The target is bS16, a protein of the bacterial small ribosomal subunit. The starting design, an antibody Fv, sits mainly against its C-terminal helices and reaches onto neighbouring strands and loops.

Target sequence: MSVKLRLTRMGNKKRSFFRIVATNTASRRDGRPLEFLGYYNPQVSPADIKIDTDKVQKWMDLGAEMSDTVRSLMKQYAKKADA

Starting heavy and light chains: VH: QVQLPESGPRLVKPSETLSLTCSVSGESSSRSISNWTWIRQHPGKGLEWIGNIYNGEKIFYSPSLKTRLTISIDTSKNQFYLRLNSATAADTAVYYCARDVVPIDGETDSPEGNIVWGQGTTVTVSS VL: DIVMTQSPLSLPVTPGEPASISCRSSQSSKKKVFRFLQDWYLQKPGQSPQLLIYLISYRDSGVPDRFSGSGSGTYFTLKISRVEAEDVGVYYCMQSMKAHDTFGQGTKVEIK

The two are predicted to dock like this:
């Protein structure tokens, strides 16, 4: 089983809200996630990002793949916390 | 194919302001949240981070340049700017911009990856 | 600021042989997940830098699997299992574990 950390949409195109999830890469994109890792809300300014870093670490240690958007959000979240 | 051309004067006199613009070309969508970075490379030397701006809000400057450096973005033009006041010969370098995109549609990565670097522009500070 | 120190600074290689580059940070982040914010870049001759490895061990899209990254604490390693001629250039480690990003000095990889 191959796992990927990625985003899934919770709103519509005009008012998007996203969950950060661990998913099986064989599953449909809108299938049930293995675990909820956080969220990304681009509808507010500044964008609201929350990441459960212990859960992300767990999946990284298990060899999960990562979407490029999750990589970018990890960097942005770190800068938010360090400021 | 997304590209980040850098533009501005190639020759800058000492004490004047070094000004560069980084633009986006080849992109079909402007809906994104961007993290922009300036990096420079002195002749024969390594890469030096200069500063970055996250989503037009949080700006971080290299401590060695902070007193002379201003970076900014114009999100409507999708352009990223560098101003370095009181230029000296030590500022002679190739200047790169880089953009790390967080798409508003977070489910879709860019086909070329979300990080793109410009080709770089050489700026010489000399009398 | 975190200082990133690379070794070696020059690495002559023979195609088909392995190569290894190390990088050490002067400090790490207090938060565990931010300790993974370490990347590797390659600048091929005459080109802009390109991302190879992010978050210590993740290959960027299109990067061959002969490249691998690892790290623990303040020590990070990039390995090339079998060097190819196209792998020549200068390799940089970079950190984003704190507000100010920093690069290592670079390691020039070239064919003997």
């Amino acid at each position: 089983m191959s796992v990927k950390l990625r985003l899934t949409r919770m709103g519509n195109k005009k008012r998007s809200f996203f969950r950060i999830v661990a998913t099986n890469t064989a599953s449909r994109r809108d299938g049930r996630p293995l675990e909820f890792l956080g969220y990304y809300n681009p509808q507010v300014s500044p964008a609201d990002i929350k990441i459960d870093t212990d859960k992300v670490q767990k999946w990284m240690d298990l060899g999960a793949e990562m979407s490029d958007t999750v990589r970018s959000l990890m960097k942005q979240y770190a800068k938010k916390a360090d400021a | 194919q997304v590209q980040l051309p850098e533009s501005g004067p190639r020759l800058v006199k000492p004490s004047e302001t070094l000004s560069l613009t980084c633009s986006v070309s080849g992109e079909s969508s402007s809906r994104s949240i961007s993290n922009w970075t300036w990096i420079r490379q002195h002749p024969g030397k390594g890469l030096e981070w200069i500063g970055n701006i996250y989503n037009g809000e949080k700006i971080f400057y290299s401590p060695s340049l902070k007193t002379r450096l201003t970076i900014s973005i114009d999100t409507s033009k999708n352009q990223f700017y560098l101003r370095l006041n009181s230029a000296t010969a030590a500022d002679t370098a190739v200047y790169y911009c880089a953009r790390d995109v967080v798409p508003i549609d977070g489910e879709t990565d860019s086909p070329e990856g979300n990080i793109v670097w410009g080709q770089g522009t050489t700026v010489t500070v000399s009398s | 600021d975190i200082v990133m120190t690379q070794s070696p600074l020059s690495l002559p290689v023979t195609p088909g042989e392995p190569a290894s580059i190390s990088c050490r940070s002067s400090q790490s982040s207090k938060k565990k997940v931010f300790r993974f914010l370490q990347d590797w870049y390659l600048q091929k001759p005459g080109q802009s830098p390109q991302l190879l490895i992010y978050l210590i061990s993740y290959r960027d899209s299109g990067v061959p699997d002969r490249f691998s990254g690892s790290g623990s604490g303040t020590y990070f390693t990039l390995k090339i299992s079998r060097v190819e001629a196209e792998d020549v250039g200068v390799y940089y480690c970079m950190q984003s574990m704190k507000a100010h990003d920093t690069f290592g000095q670079g390691t020039k990889v070239e064919i003997k």

Numbering runs sequentially along each chain. Antibody residues are marked heavy or light, and unmarked residues belong to the target. Each variant is made from, and compared with, the template: the best design so far. All structures, and all verdicts on whether a change helps binding, are computed rather than measured.

## Variant 1

Light F34Y and light D39W leave predicted binding about the same. In CDR-L1, light F34 packs against Y77, A78 and A81; the tyrosine keeps A78 and hydrogen-bonds to its backbone and to D82. Light W39 trades a salt bridge with K75 for packing against R71 and K75. The gains may offset the lost charge pair.

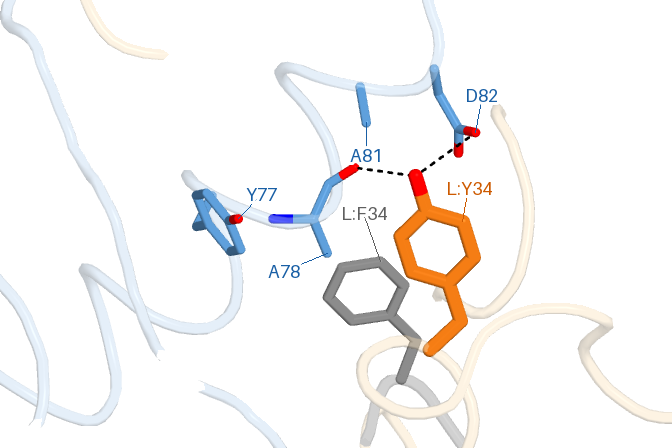
Light F34Y near Y77, A78, A81 and D82, with the old side chain gray, the new one orange and target residues blue. Only one of the repeated predictions is pictured each time, with dashes for its possible hydrogen bonds; the description keeps to bonds found in a majority of the models.

## Variant 2

With heavy E57M and light L37A, the modelled interaction holds steady. The methionine in CDR-H2 preserves packing against P46 and adds S45, so this loop contact apparently needs no charge. Light L37 only grazes K75 and A78, leaving little for alanine to lose.

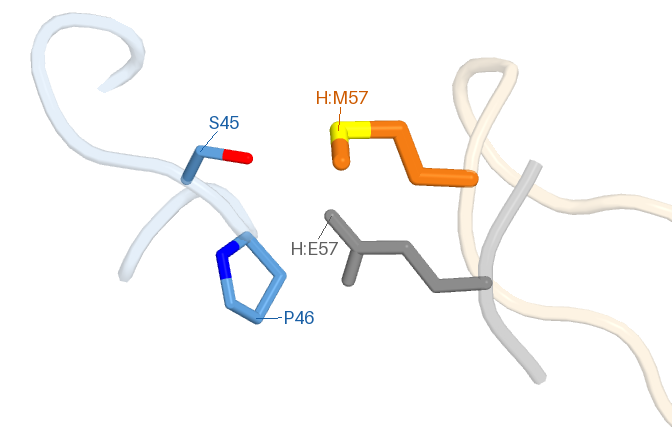
Heavy E57M beside S45 and P46.

## Variant 3

The variant carrying heavy E57I, heavy D100Y and light D39Q is predicted to bind much more weakly. It yields no reliable pose. In the template, heavy D100 in CDR-H3 pairs with R71 and hydrogen-bonds to S72, while light D39 pairs with K75. Removing both acids from this basic helix is a likelier cause than replacing heavy E57, where methionine is tolerated.

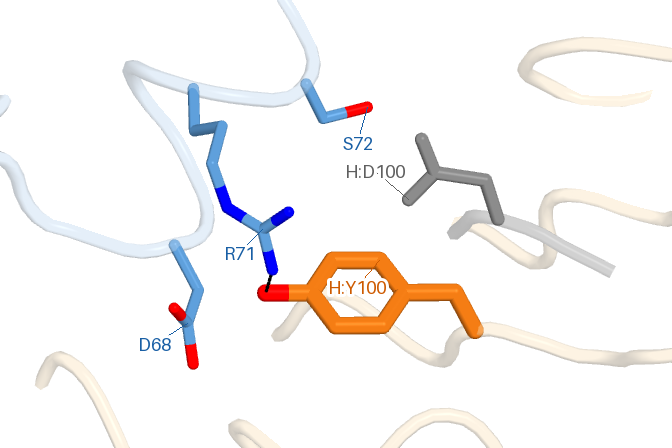
Heavy D100Y with D68, R71 and S72.

## Variant 4

Heavy D100I, heavy E107S and light D39G make the modelled interaction far weaker. Again, no dependable complex emerges. The partners of R71 and K75 are gone, as is the CDR-H3 glutamate that forms salt bridges with R9 and R29. Lost charge complementarity is plausible, though no single change can be blamed.

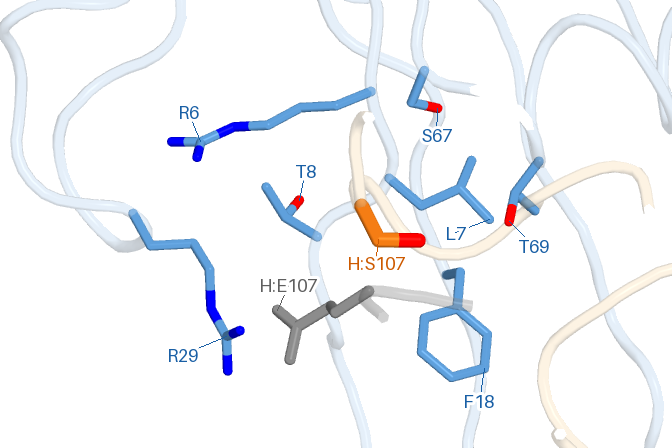
Heavy E107S, laid onto the template's pose, near R6, T8, F18 and R29.

## Variant 5

Combining light L37K, light D39E and light D101Y gives a design predicted to bind far more weakly. Its placement is uncertain, so only the old contacts offer clues. Light E39 keeps its charge, but light K37 brings a positive one near K75, and tyrosine cannot reproduce the salt bridge from light D101 in CDR-L3 to K79.

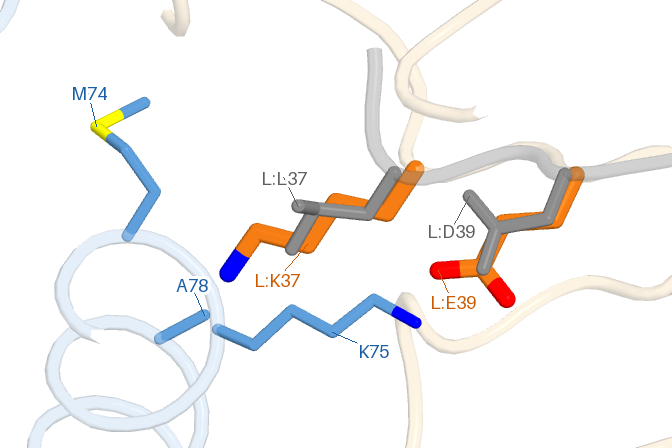
Light L37K and light D39E, overlaid on the template's pose, near M74, K75 and A78.

## Variant 6

The modelled interaction gets stronger with heavy I104T and light K31Y. In CDR-H3, heavy I104 only brushes F18, Y40 and P42, whereas the smaller threonine settles against P42. Light position 31 has no stable contact before or after. Nearby, heavy D105 exchanges its salt bridge with R9 for a backbone hydrogen bond. These modest shifts do not clearly explain the gain. Both changes enter the template.

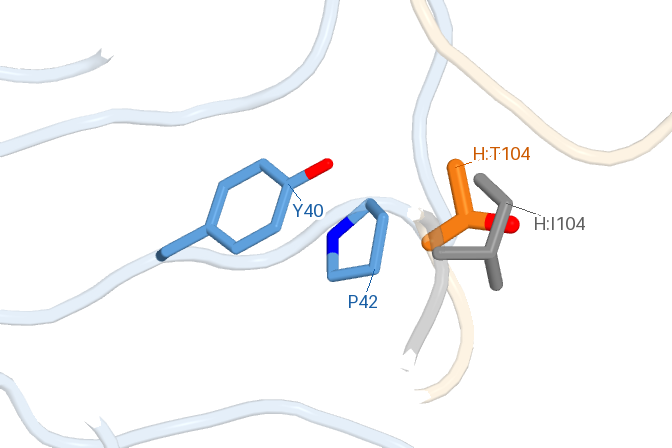
Heavy I104T beside Y40 and P42.

## Variant 7

Light F34W with light D101R is predicted to bind much more weakly. No trustworthy pose results. In the current template, light F34 nestles among T53, M60, M74 and A78, where tryptophan may be too bulky. Arginine at light 101 replaces the acid paired with K79 by a like charge, which probably repels it.

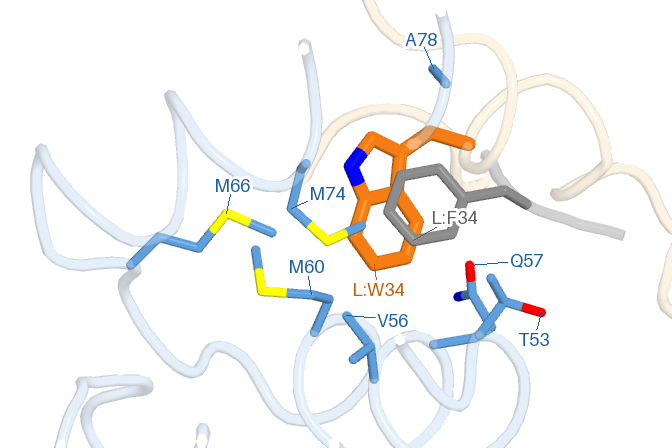
Light F34W among T53, M60, M74 and A78.

## Variant 8

After heavy N114S and light R35T, the modelled interaction gets much weaker. Heavy N114 in CDR-H3 packs against and hydrogen-bonds to D68; the shorter serine merely skims R71. In CDR-L1, light T35 hydrogen-bonds to Q57 but lacks the arginine's salt bridge with D61. The pose shifts, and heavy D100 leaves R71 for K75, suggesting that the lost contacts help position the antibody.

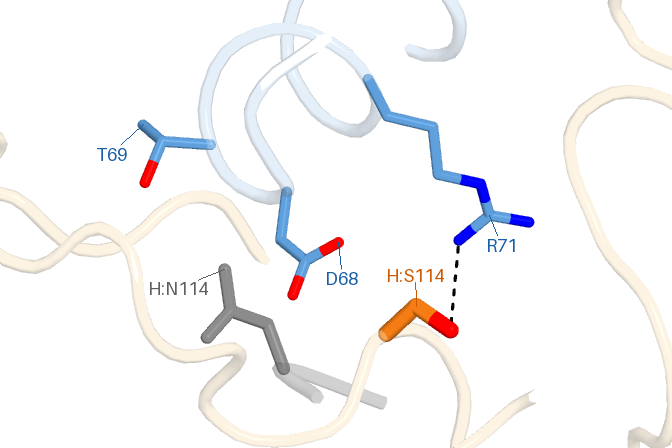
Heavy N114S near D68, T69 and R71.

## Variant 9

Heavy Y54W and heavy V102L weaken the modelled interaction. The larger CDR-H2 ring keeps Q76 but exchanges K79 for I49. Heavy L102 retains the valine's packing against Y40 and L73 and adds S72. The pose moves, however, and heavy D100 loses its salt bridge with R71, so the added bulk may displace useful contacts.

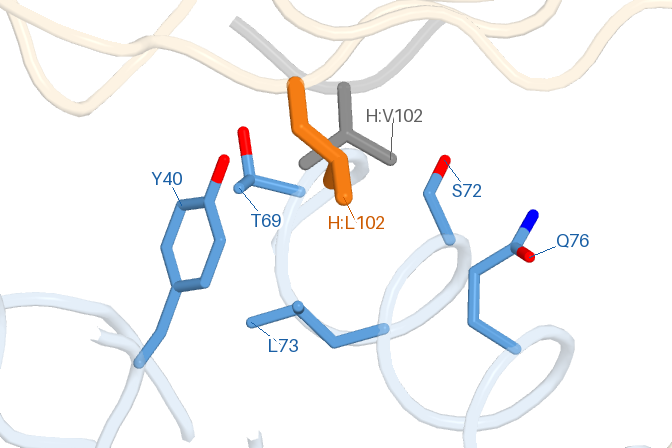
Heavy V102L with Y40, S72 and L73.

## Variant 10

A design with heavy I115V, light K32L and light L55W is predicted to bind far more weakly. Shortening heavy I115 removes its packing against R71, while light position 32 stays out of contact. In CDR-L2, light L55 lies against M60, M66 and M74; tryptophan exchanges M74 for R71. This methionine patch may suit a flexible aliphatic side chain better than a large ring.

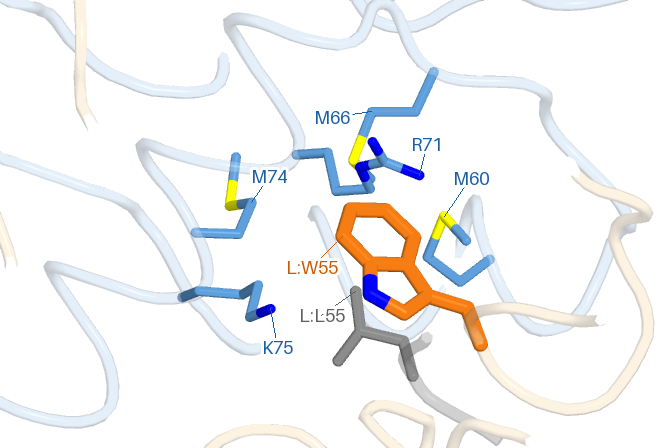
Light L55W near M60, M66, R71 and M74.

## Variant 11

Predicted binding is essentially unchanged by heavy G106S and light V33R. Glycine and serine alike only graze F18. Light V33 brushes T53, and arginine extends toward Y77 and A81 without engaging them firmly. Both positions appear peripheral in this pose.

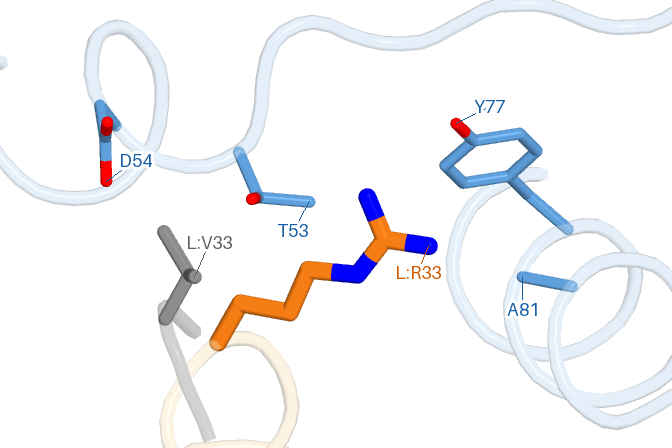
Light V33R near T53, Y77 and A81.

## Variant 12

With heavy V102A, heavy T104L and light F36Y, the antibody is predicted to bind more tightly. The pose shifts: heavy A102 sits against D68 and T69 instead of Y40 and L73, and heavy L104 leaves P42 for the rings of F18 and Y40, a good match for leucine. Light F36 has no stable contact in the template, but tyrosine packs against M60 and hydrogen-bonds to D61 and the backbone of both residues. Any of these changes may contribute, and all are carried forward.

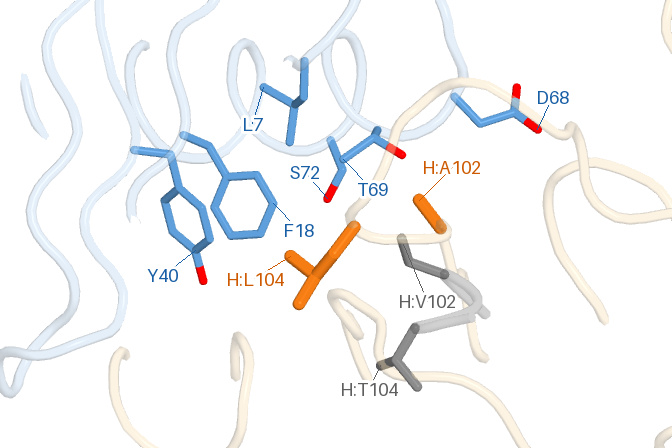
Heavy V102A and heavy T104L near F18, Y40, D68 and T69, with the old binder laid onto the new pose.

## Variant 13

Heavy N35E and heavy P111N leave the modelled interaction much as it is. The CDR-H1 glutamate forms a salt bridge with K75 where asparagine has no steady contact, and heavy position 111 remains clear of the target. K75 already pairs with light D39, which may limit the value of another acid.

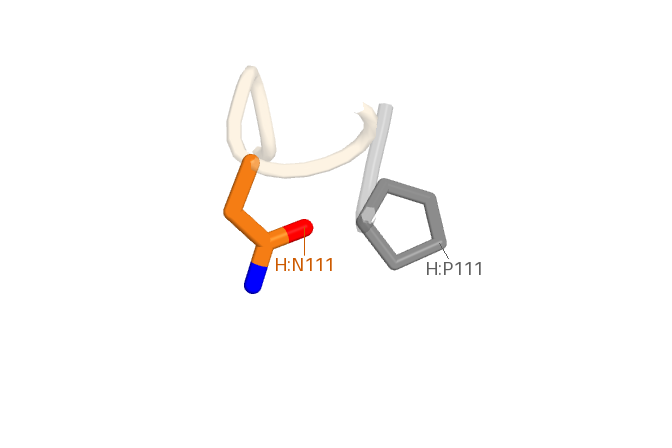
Heavy P111N, with no target residue close enough to be drawn.

## Variant 14

The modelled interaction gets weaker with heavy F60A, heavy P103I and heavy D109P. Alanine gives up most of the CDR-H2 ring's packing against K79, and heavy I103 loses the proline's backbone hydrogen bond to T69. Heavy P109 removes a like charge near D68, but also the packing there. Moving a proline within CDR-H3 may reshape the loop as well.

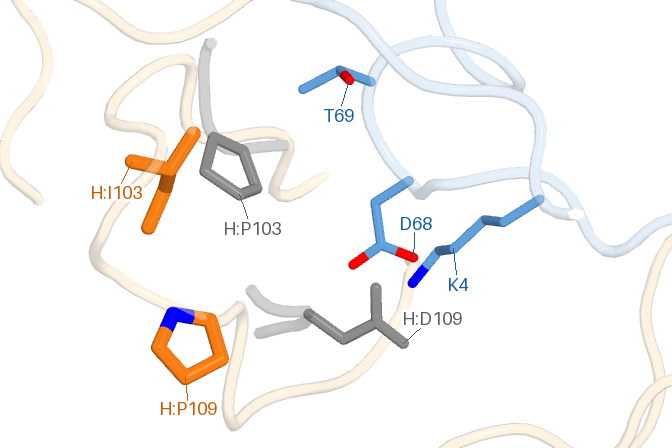
Heavy D109P and heavy P103I near K4, D68 and T69.

## Variant 15

Heavy F60Y, heavy D105Y and heavy P111N together preserve predicted binding. Heavy Y60 keeps an aromatic ring against K79. Heavy Y105 replaces a salt bridge with R9 by packing against R9 and F18, apparently an even trade, and heavy N111 hardly reaches D68.

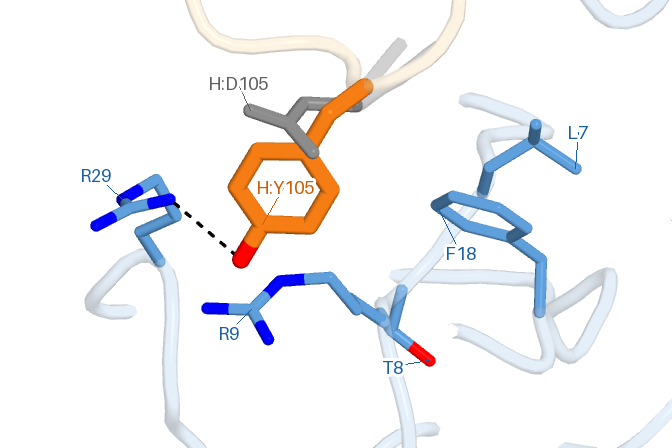
Heavy D105Y beside R9 and F18.

## Resulting design

The best design is variant 12, which differs from the start by heavy V102A, heavy I104L, light K31Y and light F36Y. It is predicted to bind far more tightly than the starting antibody, with a confidently modelled interface.

Its heavy and light chains: VH: QVQLPESGPRLVKPSETLSLTCSVSGESSSRSISNWTWIRQHPGKGLEWIGNIYNGEKIFYSPSLKTRLTISIDTSKNQFYLRLNSATAADTAVYYCARDVAPLDGETDSPEGNIVWGQGTTVTVSS VL: DIVMTQSPLSLPVTPGEPASISCRSSQSSKYKVFRYLQDWYLQKPGQSPQLLIYLISYRDSGVPDRFSGSGSGTYFTLKISRVEAEDVGVYYCMQSMKAHDTFGQGTKVEIK

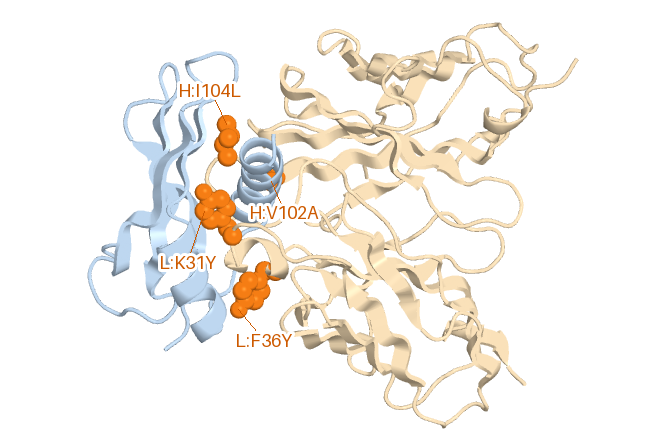
The whole complex, with the target pale blue, the binder pale orange and side chains that differ from the start as orange spheres.

## What the predictions favor

Because changes come in groups, preferences at single positions are inferences. The predictions favor acids facing the basic helix: light D39 against R71 and K75, and light D101 against K79. Tryptophan at light 39 is tolerated in one variant, but every variant replacing light D101 or heavy D100 fares far worse, although the latter is not among the best design's main contacts. On the strands, heavy E107 pairs with R6, and R9 accepts aspartate or tyrosine at heavy 105.

The hydrophobic surfaces favor side chains of matched size: leucine at heavy 104 against F18 and Y40, leucine at light 55 against M66, and phenylalanine at light 34 against M74, Y77 and A78. Heavy 102 appears best kept small, heavy 60 aromatic beside K79, and heavy 103 a proline beside T69. Tyrosine at light 36 supplies both packing and hydrogen bonding at M60 and D61.

The predictions argue against removing several acids at once, placing positive charge near K75 or K79, and shortening heavy N114 and light R35 together. Tryptophan at light 34, light 55 or heavy 54 also appears only in variants predicted to bind more weakly.